The chemical problem at this site is one of charge: aspartates and glutamates crowd around a tyrosine and a tryptophan, and a binder has to accommodate both kinds of surface. The target is a type II toxin-antitoxin system MqsR family toxin from Pseudomonas, possibly one domain of it, and the binder is a nanobody. All structures and binding changes here come from a computer model's assessment of predicted interfaces, not from measurement.

Target sequence: MEAQKNENVGPTYNLENLKKTVKDLGKKSFTGSSMAGIAELGMTVEDAIDCIDCLCIDDFYKTMPSMKDPGHFQDVYHGKYWSEEIYIKFTGYTVGPVVISFKEK

Starting nanobody: QVQLVEYGGGSVQAGGYLRLSCVASGSIDSIRLTGWYRQAPGKERELVASITRSGYTNYADSVKGRFTISRDNAKNTVYLQMNSLKPEDTAVYYCAALAAGYNRRTYWGQGTQVTVSS

Here is the predicted structure of the unmutated complex.
């Protein structure tokens, strides 16, 4: 039995491009579910944008396939905000919001 | 790139108060979040309080109701008002700033000693 090897050693999407998209589109860069997660954390959208703007490649956790959109991938980062770790998931697919999860890790 | 300087540390009796200041200079437009950490001898550095650009604050449970973080954007200064001080608050207090950038996320001040005697 061959073990499934995850050979993805880096993110699918360029992080700096994702940050620019989030800054340019603001609230429109977030899905409804990510907006709900932001609110649950007690944060504003501006706080979430700032949190994303502070990510670096060392915060990258993994890339994973989309279960909803076969053939597309999602990048997961663990951001820090205060002492909390925040699970942030991006899609780079060109239609719709790019931040699809924003929640406590 | 970003320099943080703390002011306002010192010695005080239990029940007293101090106000710390953290003045930022350099590439300050990159700063997104500022906070205060403290480290007592033999202990790990812990977050005390933080403030976002929108003004949202967060506090360690051990200081809630006694400490207040605030910001003066015109002076690039973040304050920590420390009331009802206890001997357990004795530590070196560090200002920290989380900044946008490729390789650097957190800048630290040199620290300022706070000593609370009973």
């Amino acid at each position: 039995m061959e073990a499934q090897k995850n050979e993805n050693v880096g993110p699918t999407y360029n992080l700096e491009n994702l940050k620019k998209t989030v800054k340019d589109l603001g609230k429109k860069s977030f899905t409804g579910s990510s907006m709900a997660g932001i609110a649950e954390l007690g944060m504003t959208v501006e706080d979430a944008i700032d949190c994303i703007d502070c990510l670096c490649i060392d915060d990258f956790y993994k890339t994973m396939p989309s279960m909803k959109d076969p053939g597309h991938f999602q990048d997961v980062y663990h951001g820090k905000y205060w002492s909390e770790e925040i699970y942030i998931k991006f899609t780079g697919y060109t239609v719709g919001p790019v931040v699809i999860s924003f929640k406590e890790k | 790139q970003v320099q943080l300087v703390e002011y306002g540390g010192g010695s005080v009796q239990a029940g007293g108060y101090l106000r710390l200041s953290c003045v930022a200079s350099g590439s300050i437009d990159s700063i997104r979040l500022t906070g205060w950490y403290r480290q007592a001898p033999g202990k790990e550095r812990e977050l005390v309080a933080s403030i976002t650009r929108s003004g949202y604050t967060n506090y360690a449970d051990s200081v809630k109701g006694r400490f207040t973080i605030s910001r003066d954007n015109a002076k690039n200064t973040v304050y920590l008002q420390m009331n009802s001080l206890k001997p357990e608050d004795t530590a070196v207090y560090y200002c920290a700033a989380l900044a946008a950038g490729y390789n650097r996320r957190t800048y630290w001040g040199q620290g300022t000693q706070v000593t609370v005697s009973s």

Numbering runs sequentially along each chain, without an antibody scheme. Every replacement is in the nanobody, and each variant is compared with the working design, the best so far.

## Variant 1

Combining p.Thr34Met (CDR1), p.Tyr56Arg (CDR2) and p.Tyr102Gly (CDR3) gives a variant that underperforms in silico. In the starting design, Tyr56 rests against target Gly42, Tyr102 against target Glu16, and Thr34 makes no consistent contact. The variant cannot be placed reliably, so its contacts offer no explanation, and it is set aside.

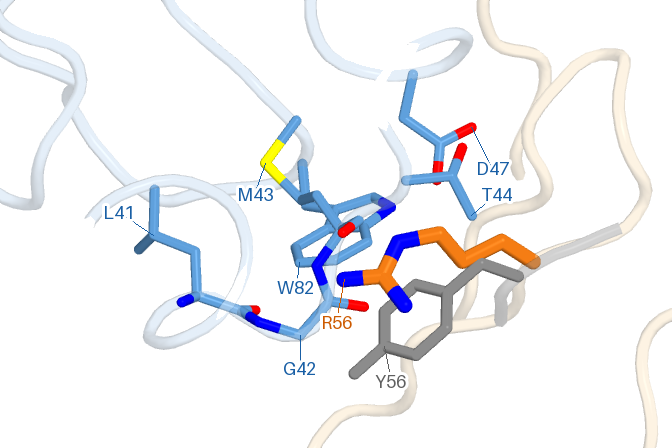
p.Tyr56Arg near target Gly42 and Asp47, overlaid on the earlier pose, with the old side chain gray, the new one orange and target residues blue. Only one of the repeated predictions is pictured each time, with dashes for its possible hydrogen bonds; the text goes by what most predictions agree on, which may be fewer bonds.

## Variant 2

With p.Thr52Ser and p.Tyr102Gly, predicted affinity is lower. Thr52, in CDR2, hydrogen-bonds to target Asp47 and lies against it and target Tyr81. Serine keeps the hydroxyl but lacks the methyl, while glycine removes the ring beside target Glu16. Either loss could matter, but the new pose is too uncertain to tell. The starting design stays.

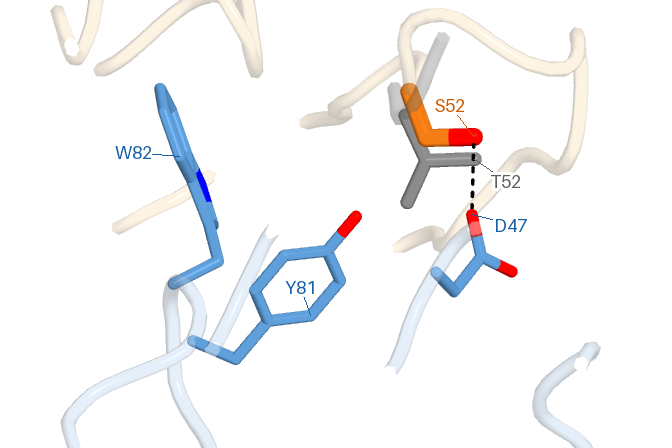
p.Thr52Ser with target Asp47, Tyr81 and Trp82.

## Variant 3

The pair p.Thr52Leu and p.Gly101Met is expected to reduce affinity sharply. Leucine cannot supply Thr52's hydrogen bond to target Asp47, and methionine adds bulk in CDR3 where Gly101 only grazes target Lys19, Asp53 and Leu55. Lost bonding and crowding are both plausible, though no dependable pose emerges. Neither replacement is kept.

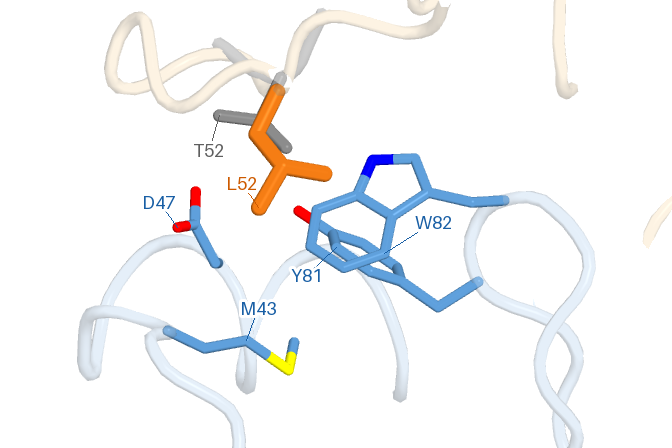
p.Thr52Leu overlaid on the earlier pose, with target Met43, Asp47, Tyr81 and Trp82.

## Variant 4

A variant carrying p.Ile28Thr, p.Tyr56Arg and p.Tyr102Gly outperforms the starting design in silico. The pose shifts, and where Tyr56 simply lay against target Gly42, Arg56 hydrogen-bonds to that residue's backbone and forms a salt bridge with target Asp47. Gly102 gives up the contact with target Glu16 and brushes target Cys56. Position 28, in CDR1, has no lasting contact either way.

Arginine's charge looks well suited here, but variant 1 also contains it, so the accompanying replacements matter. All three enter the working design.

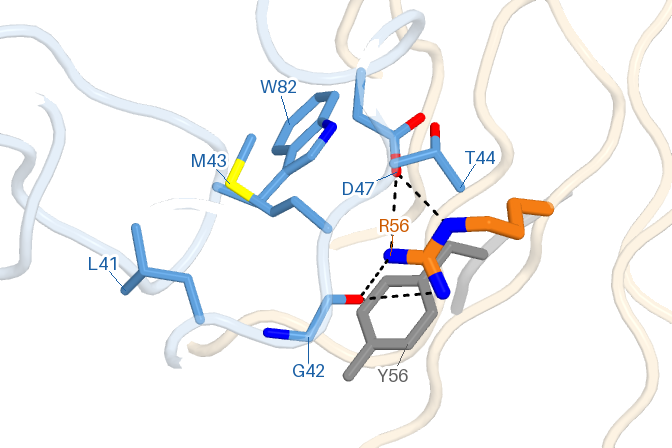
p.Tyr56Arg with target Leu41, Gly42, Met43, Thr44, Asp47 and Trp82.

## Variant 5

Introducing p.Gly35Asn and p.Ala100Phe yields what is expected to be a much weaker binder. Gly35, in CDR1, sits at the edge of target Trp82, and Ala100, in CDR3, fits against target Asp53. Both replacements enlarge small residues and may overfill the available space, although the model finds no convincing arrangement to examine. Both are dropped.

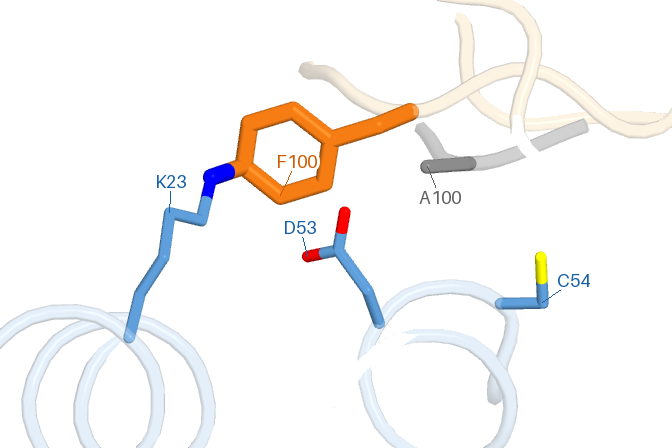
p.Ala100Phe with target Lys23, Asp53 and Cys54.

## Variant 6

Predicted affinity is lower with p.Arg56Lys and p.Ala97Ser. Lys56 reproduces arginine's hydrogen bond to the target Gly42 backbone and its salt bridge with target Asp47, while position 97, in CDR3, has no regular target contact before or after. The contacts therefore leave the decline unexplained. Arg56 and Ala97 remain.

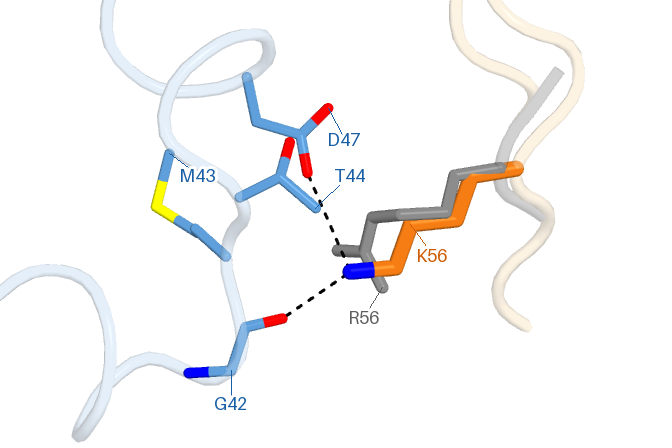
p.Arg56Lys with target Gly42, Met43, Thr44 and Asp47.

## Variant 7

On its own, p.Thr34Met underperforms in silico. Methionine, like threonine, only skims target Trp82, and the losses appear elsewhere: binder Arg32 loses its salt bridge with target Asp50, and framework Leu47 comes away from target Trp82. The longer side chain may disturb its neighbours in this background. The working design keeps Thr34.

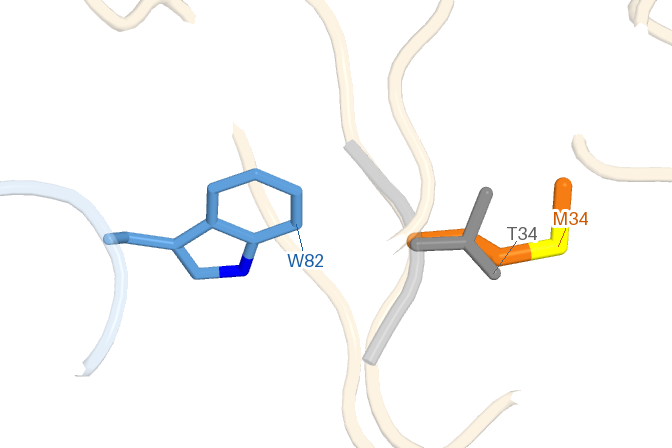
p.Thr34Met beside target Trp82.

## Variant 8

The single replacement p.Arg32His is expected to reduce affinity greatly. Arg32, in CDR1, lies along target Asp50 and Cys54 and forms salt bridges with target Asp50 and Asp53. Histidine is shorter and mostly neutral at physiological pH, so it probably cannot serve these carboxylates, though its own placement is unresolved. It is not adopted.

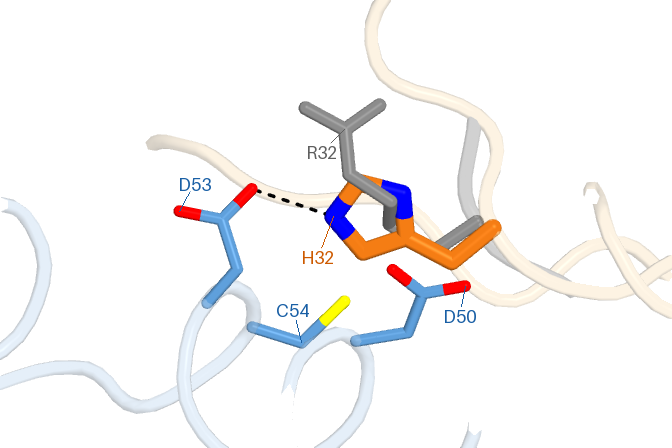
p.Arg32His with target Asp50, Asp53 and Cys54.

## Variant 9

Together, p.Arg32Lys and p.Ser54His are expected to enhance affinity. Lys32 keeps a positive charge and the salt bridge to target Asp53, and lies against target Asp50, Asp53 and Cys54, although it lacks arginine's bridge to Asp50 here. In CDR2, His54 lightly meets target Glu46 and Asp50, where Ser54 had no stable contact by this stage.

Binder Arg53 gains packing against target Asp50, and binder Leu98 against target Tyr81. Meanwhile binder Leu47 and Ser50 lose their packing with target Trp82, and Arg56 its hydrogen bond to target Gly42. Neither replacement can take sole credit for this mixed exchange, and both are carried forward.

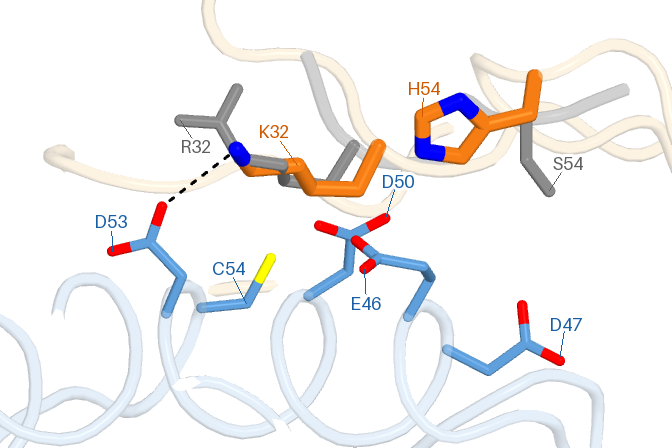
p.Arg32Lys and p.Ser54His with target Glu46, Asp47, Asp50, Asp53 and Cys54.

## Variant 10

With p.Thr34Met and p.Thr52Ser, the nanobody is expected to be a stronger binder. Thr52 by now only brushes target Asp47 and Tyr81, whereas Ser52 hydrogen-bonds to that aspartate. Met34 comes just within reach of target Trp82, and binder Tyr37, Leu47 and Ser50 settle against that ring. Binder Ser50 loses a hydrogen bond to it, and Arg56 loses its salt bridge with target Asp47.

Each replacement appeared earlier in variants that lost ground, so their value seems to depend on each other or on the intervening changes. Both join the working design.

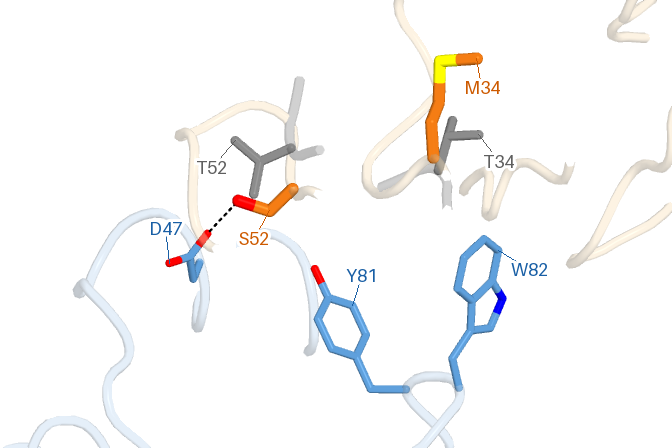
p.Thr52Ser and p.Thr34Met with target Asp47, Tyr81 and Trp82.

## Variant 11

After p.Lys32Arg and p.Arg53Ser, predicted affinity is far lower. Lys32 in the working design bridges to target Asp50 and Asp53, but Arg32 here bridges only to Asp53. In CDR2, Ser53 scarcely reaches target Asp50, the salt-bridge partner of Arg53, so that carboxylate loses its neighbouring positive charges.

The rest of the loop loosens too: binder Ser52 and His54 lose their hold on target Asp47, and Arg56 its hydrogen bond to the target Leu41 backbone. The pair is discarded.

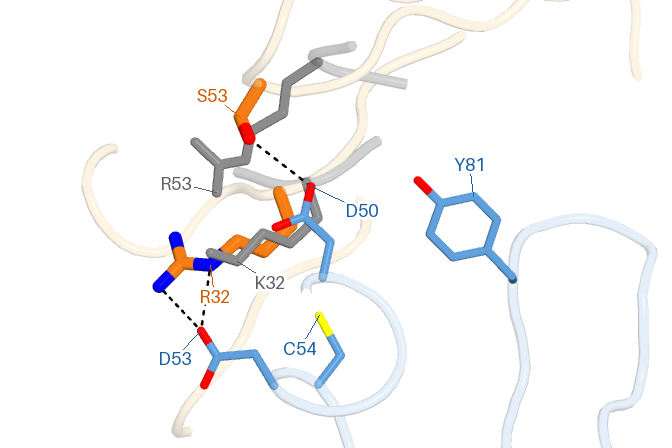
p.Lys32Arg and p.Arg53Ser with target Asp50, Asp53, Cys54 and Tyr81.

## Variant 12

A variant with p.Arg53Phe and p.Arg105Asn underperforms by a wide margin in silico. Arg53 pairs with target Asp50, and Arg105, in CDR3, with target Asp59. Neither phenylalanine nor asparagine can form a salt bridge, which suggests a cost to removing positive charge from this acidic interface. The pose is undetermined, and both arginines stay.

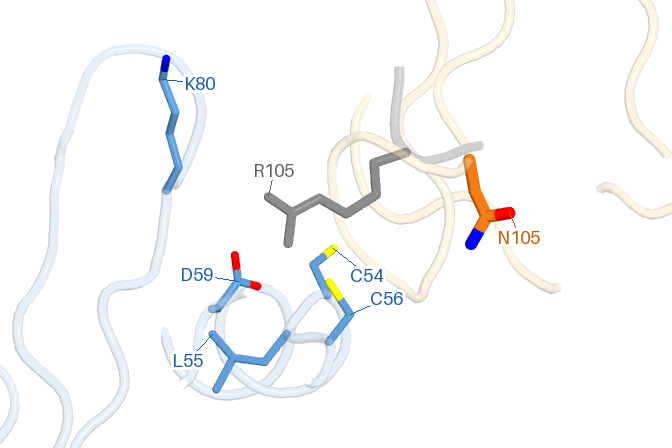
p.Arg105Asn with target Cys54, Leu55, Cys56, Asp59 and Lys80.

## Variant 13

Alone, p.Lys32Asn gives what is expected to be a far weaker binder. Lys32 spans target Asp50, Asp53 and Cys54, pairing its charge with the aspartates. Short, neutral asparagine yields no trustworthy complex and is not kept. Taken with the histidine result, this suggests that position 32 needs both reach and positive charge.

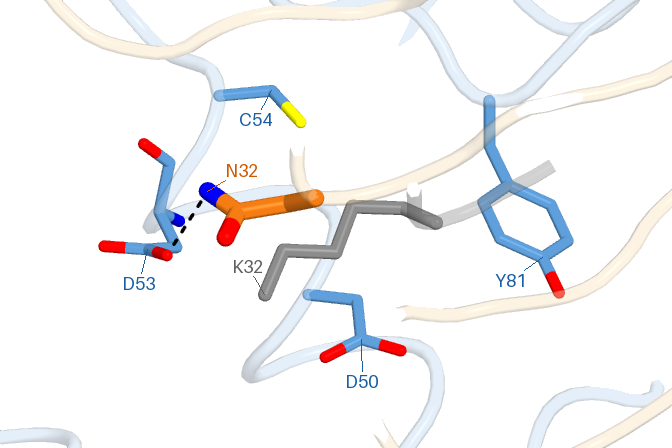
p.Lys32Asn with target Asp50, Asp53, Cys54 and Tyr81.

## Variant 14

Making p.Arg56Phe and p.Leu98Gln together is expected to reduce affinity substantially. Arg56 now hydrogen-bonds to the backbone of target Leu41 and Gly42, lies against target Met43 and Asp47, and bridges to target Glu84. Leu98, in CDR3, nestles among target Cys54, Tyr81 and Trp82.

The variant puts a nonpolar ring in a polar setting and an amide in a hydrophobic one. Either mismatch could be responsible, and no reliable pose separates them. The working design is unchanged.

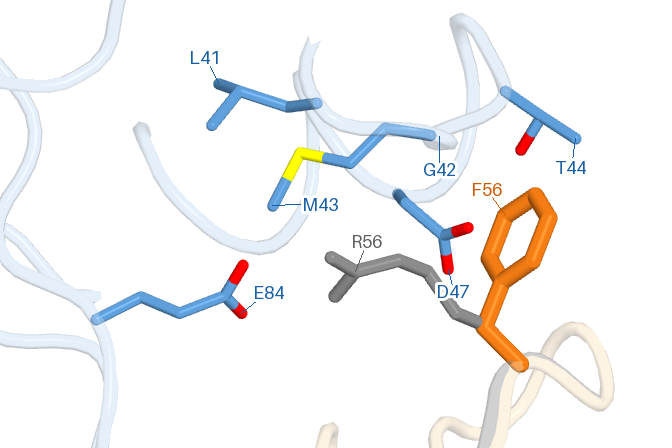
p.Arg56Phe overlaid on the earlier pose, with target Leu41, Gly42, Met43, Thr44, Asp47 and Glu84.

## Variant 15

Restoring two starting residues through p.Ser52Thr and p.Arg56Tyr leaves predicted affinity much lower. Threonine adds a methyl beside Ser52's hydrogen bond to target Asp47, and tyrosine cannot replace Arg56's salt bridge with target Glu84. The binding geometry becomes uncertain, so the interface may have come to depend on one or both newer residues. Ser52 and Arg56 are retained.

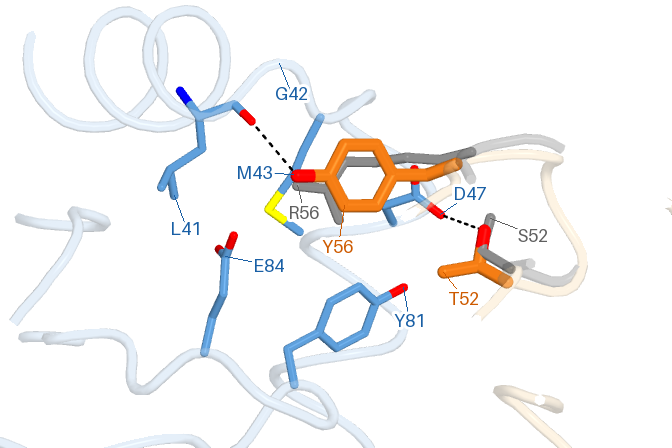
p.Arg56Tyr and p.Ser52Thr with target Leu41, Gly42, Met43, Asp47, Tyr81 and Glu84.

## Variant 16

By itself, p.Lys32Arg outperforms the working design in silico and is adopted. Like lysine, arginine bridges to target Asp50 and Asp53 and lies against target Cys54. Its broad guanidinium group may span the carboxylates more comfortably, although the contacts show no clear gain. Variant 11 differs from this one only by p.Arg53Ser, which points to the loss of binder Arg53 as the cause of that decline.

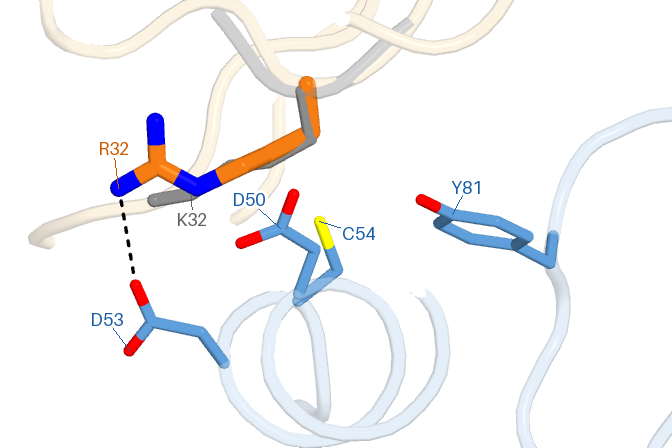
p.Lys32Arg with target Asp50, Asp53, Cys54 and Tyr81.

## The resulting design

Variant 16 is the best overall, with a confidently modelled interface and far higher predicted affinity than the start. It carries p.Ile28Thr, p.Thr34Met, p.Thr52Ser, p.Ser54His, p.Tyr56Arg and p.Tyr102Gly, with position 32 back at arginine.

Final nanobody: QVQLVEYGGGSVQAGGYLRLSCVASGSTDSIRLMGWYRQAPGKERELVASISRHGRTNYADSVKGRFTISRDNAKNTVYLQMNSLKPEDTAVYYCAALAAGGNRRTYWGQGTQVTVSS

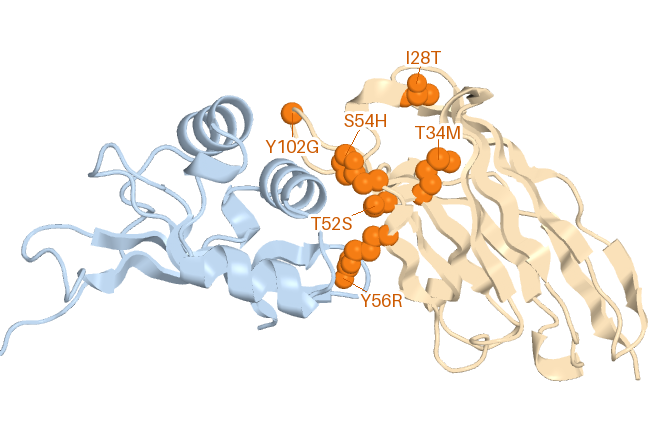
The final complex, with the target pale blue, the binder pale orange and side chains that differ from the start as orange spheres.

The predictions favor long, positively charged side chains facing the target's carboxylates. The clearest evidence is for binder Arg32, between target Asp50 and Asp53, and binder Arg53, against target Asp50. Arg56 reaches target Glu84 and the Leu41 and Gly42 backbone, though it is never tested alone. In the final model, binder Arg104 also pairs with target Asp59, while Ser52, His54 and Asn58 hydrogen-bond to target Asp47, Asp50 and Glu84, respectively.

Around target Tyr81 and Trp82, the favored design offers a largely hydrophobic surface, including binder Leu33, Tyr37, Leu47 and Leu98. The benefit of Met34 and Ser52 appears to depend on context.

Above all, the predictions argue against neutral residues at binder positions 32 and 53. On the weaker evidence of paired replacements, they also disfavor an aromatic ring at 56, a polar residue at 98, loss of charge at 105, and added bulk at 35, 52, 100 or 101.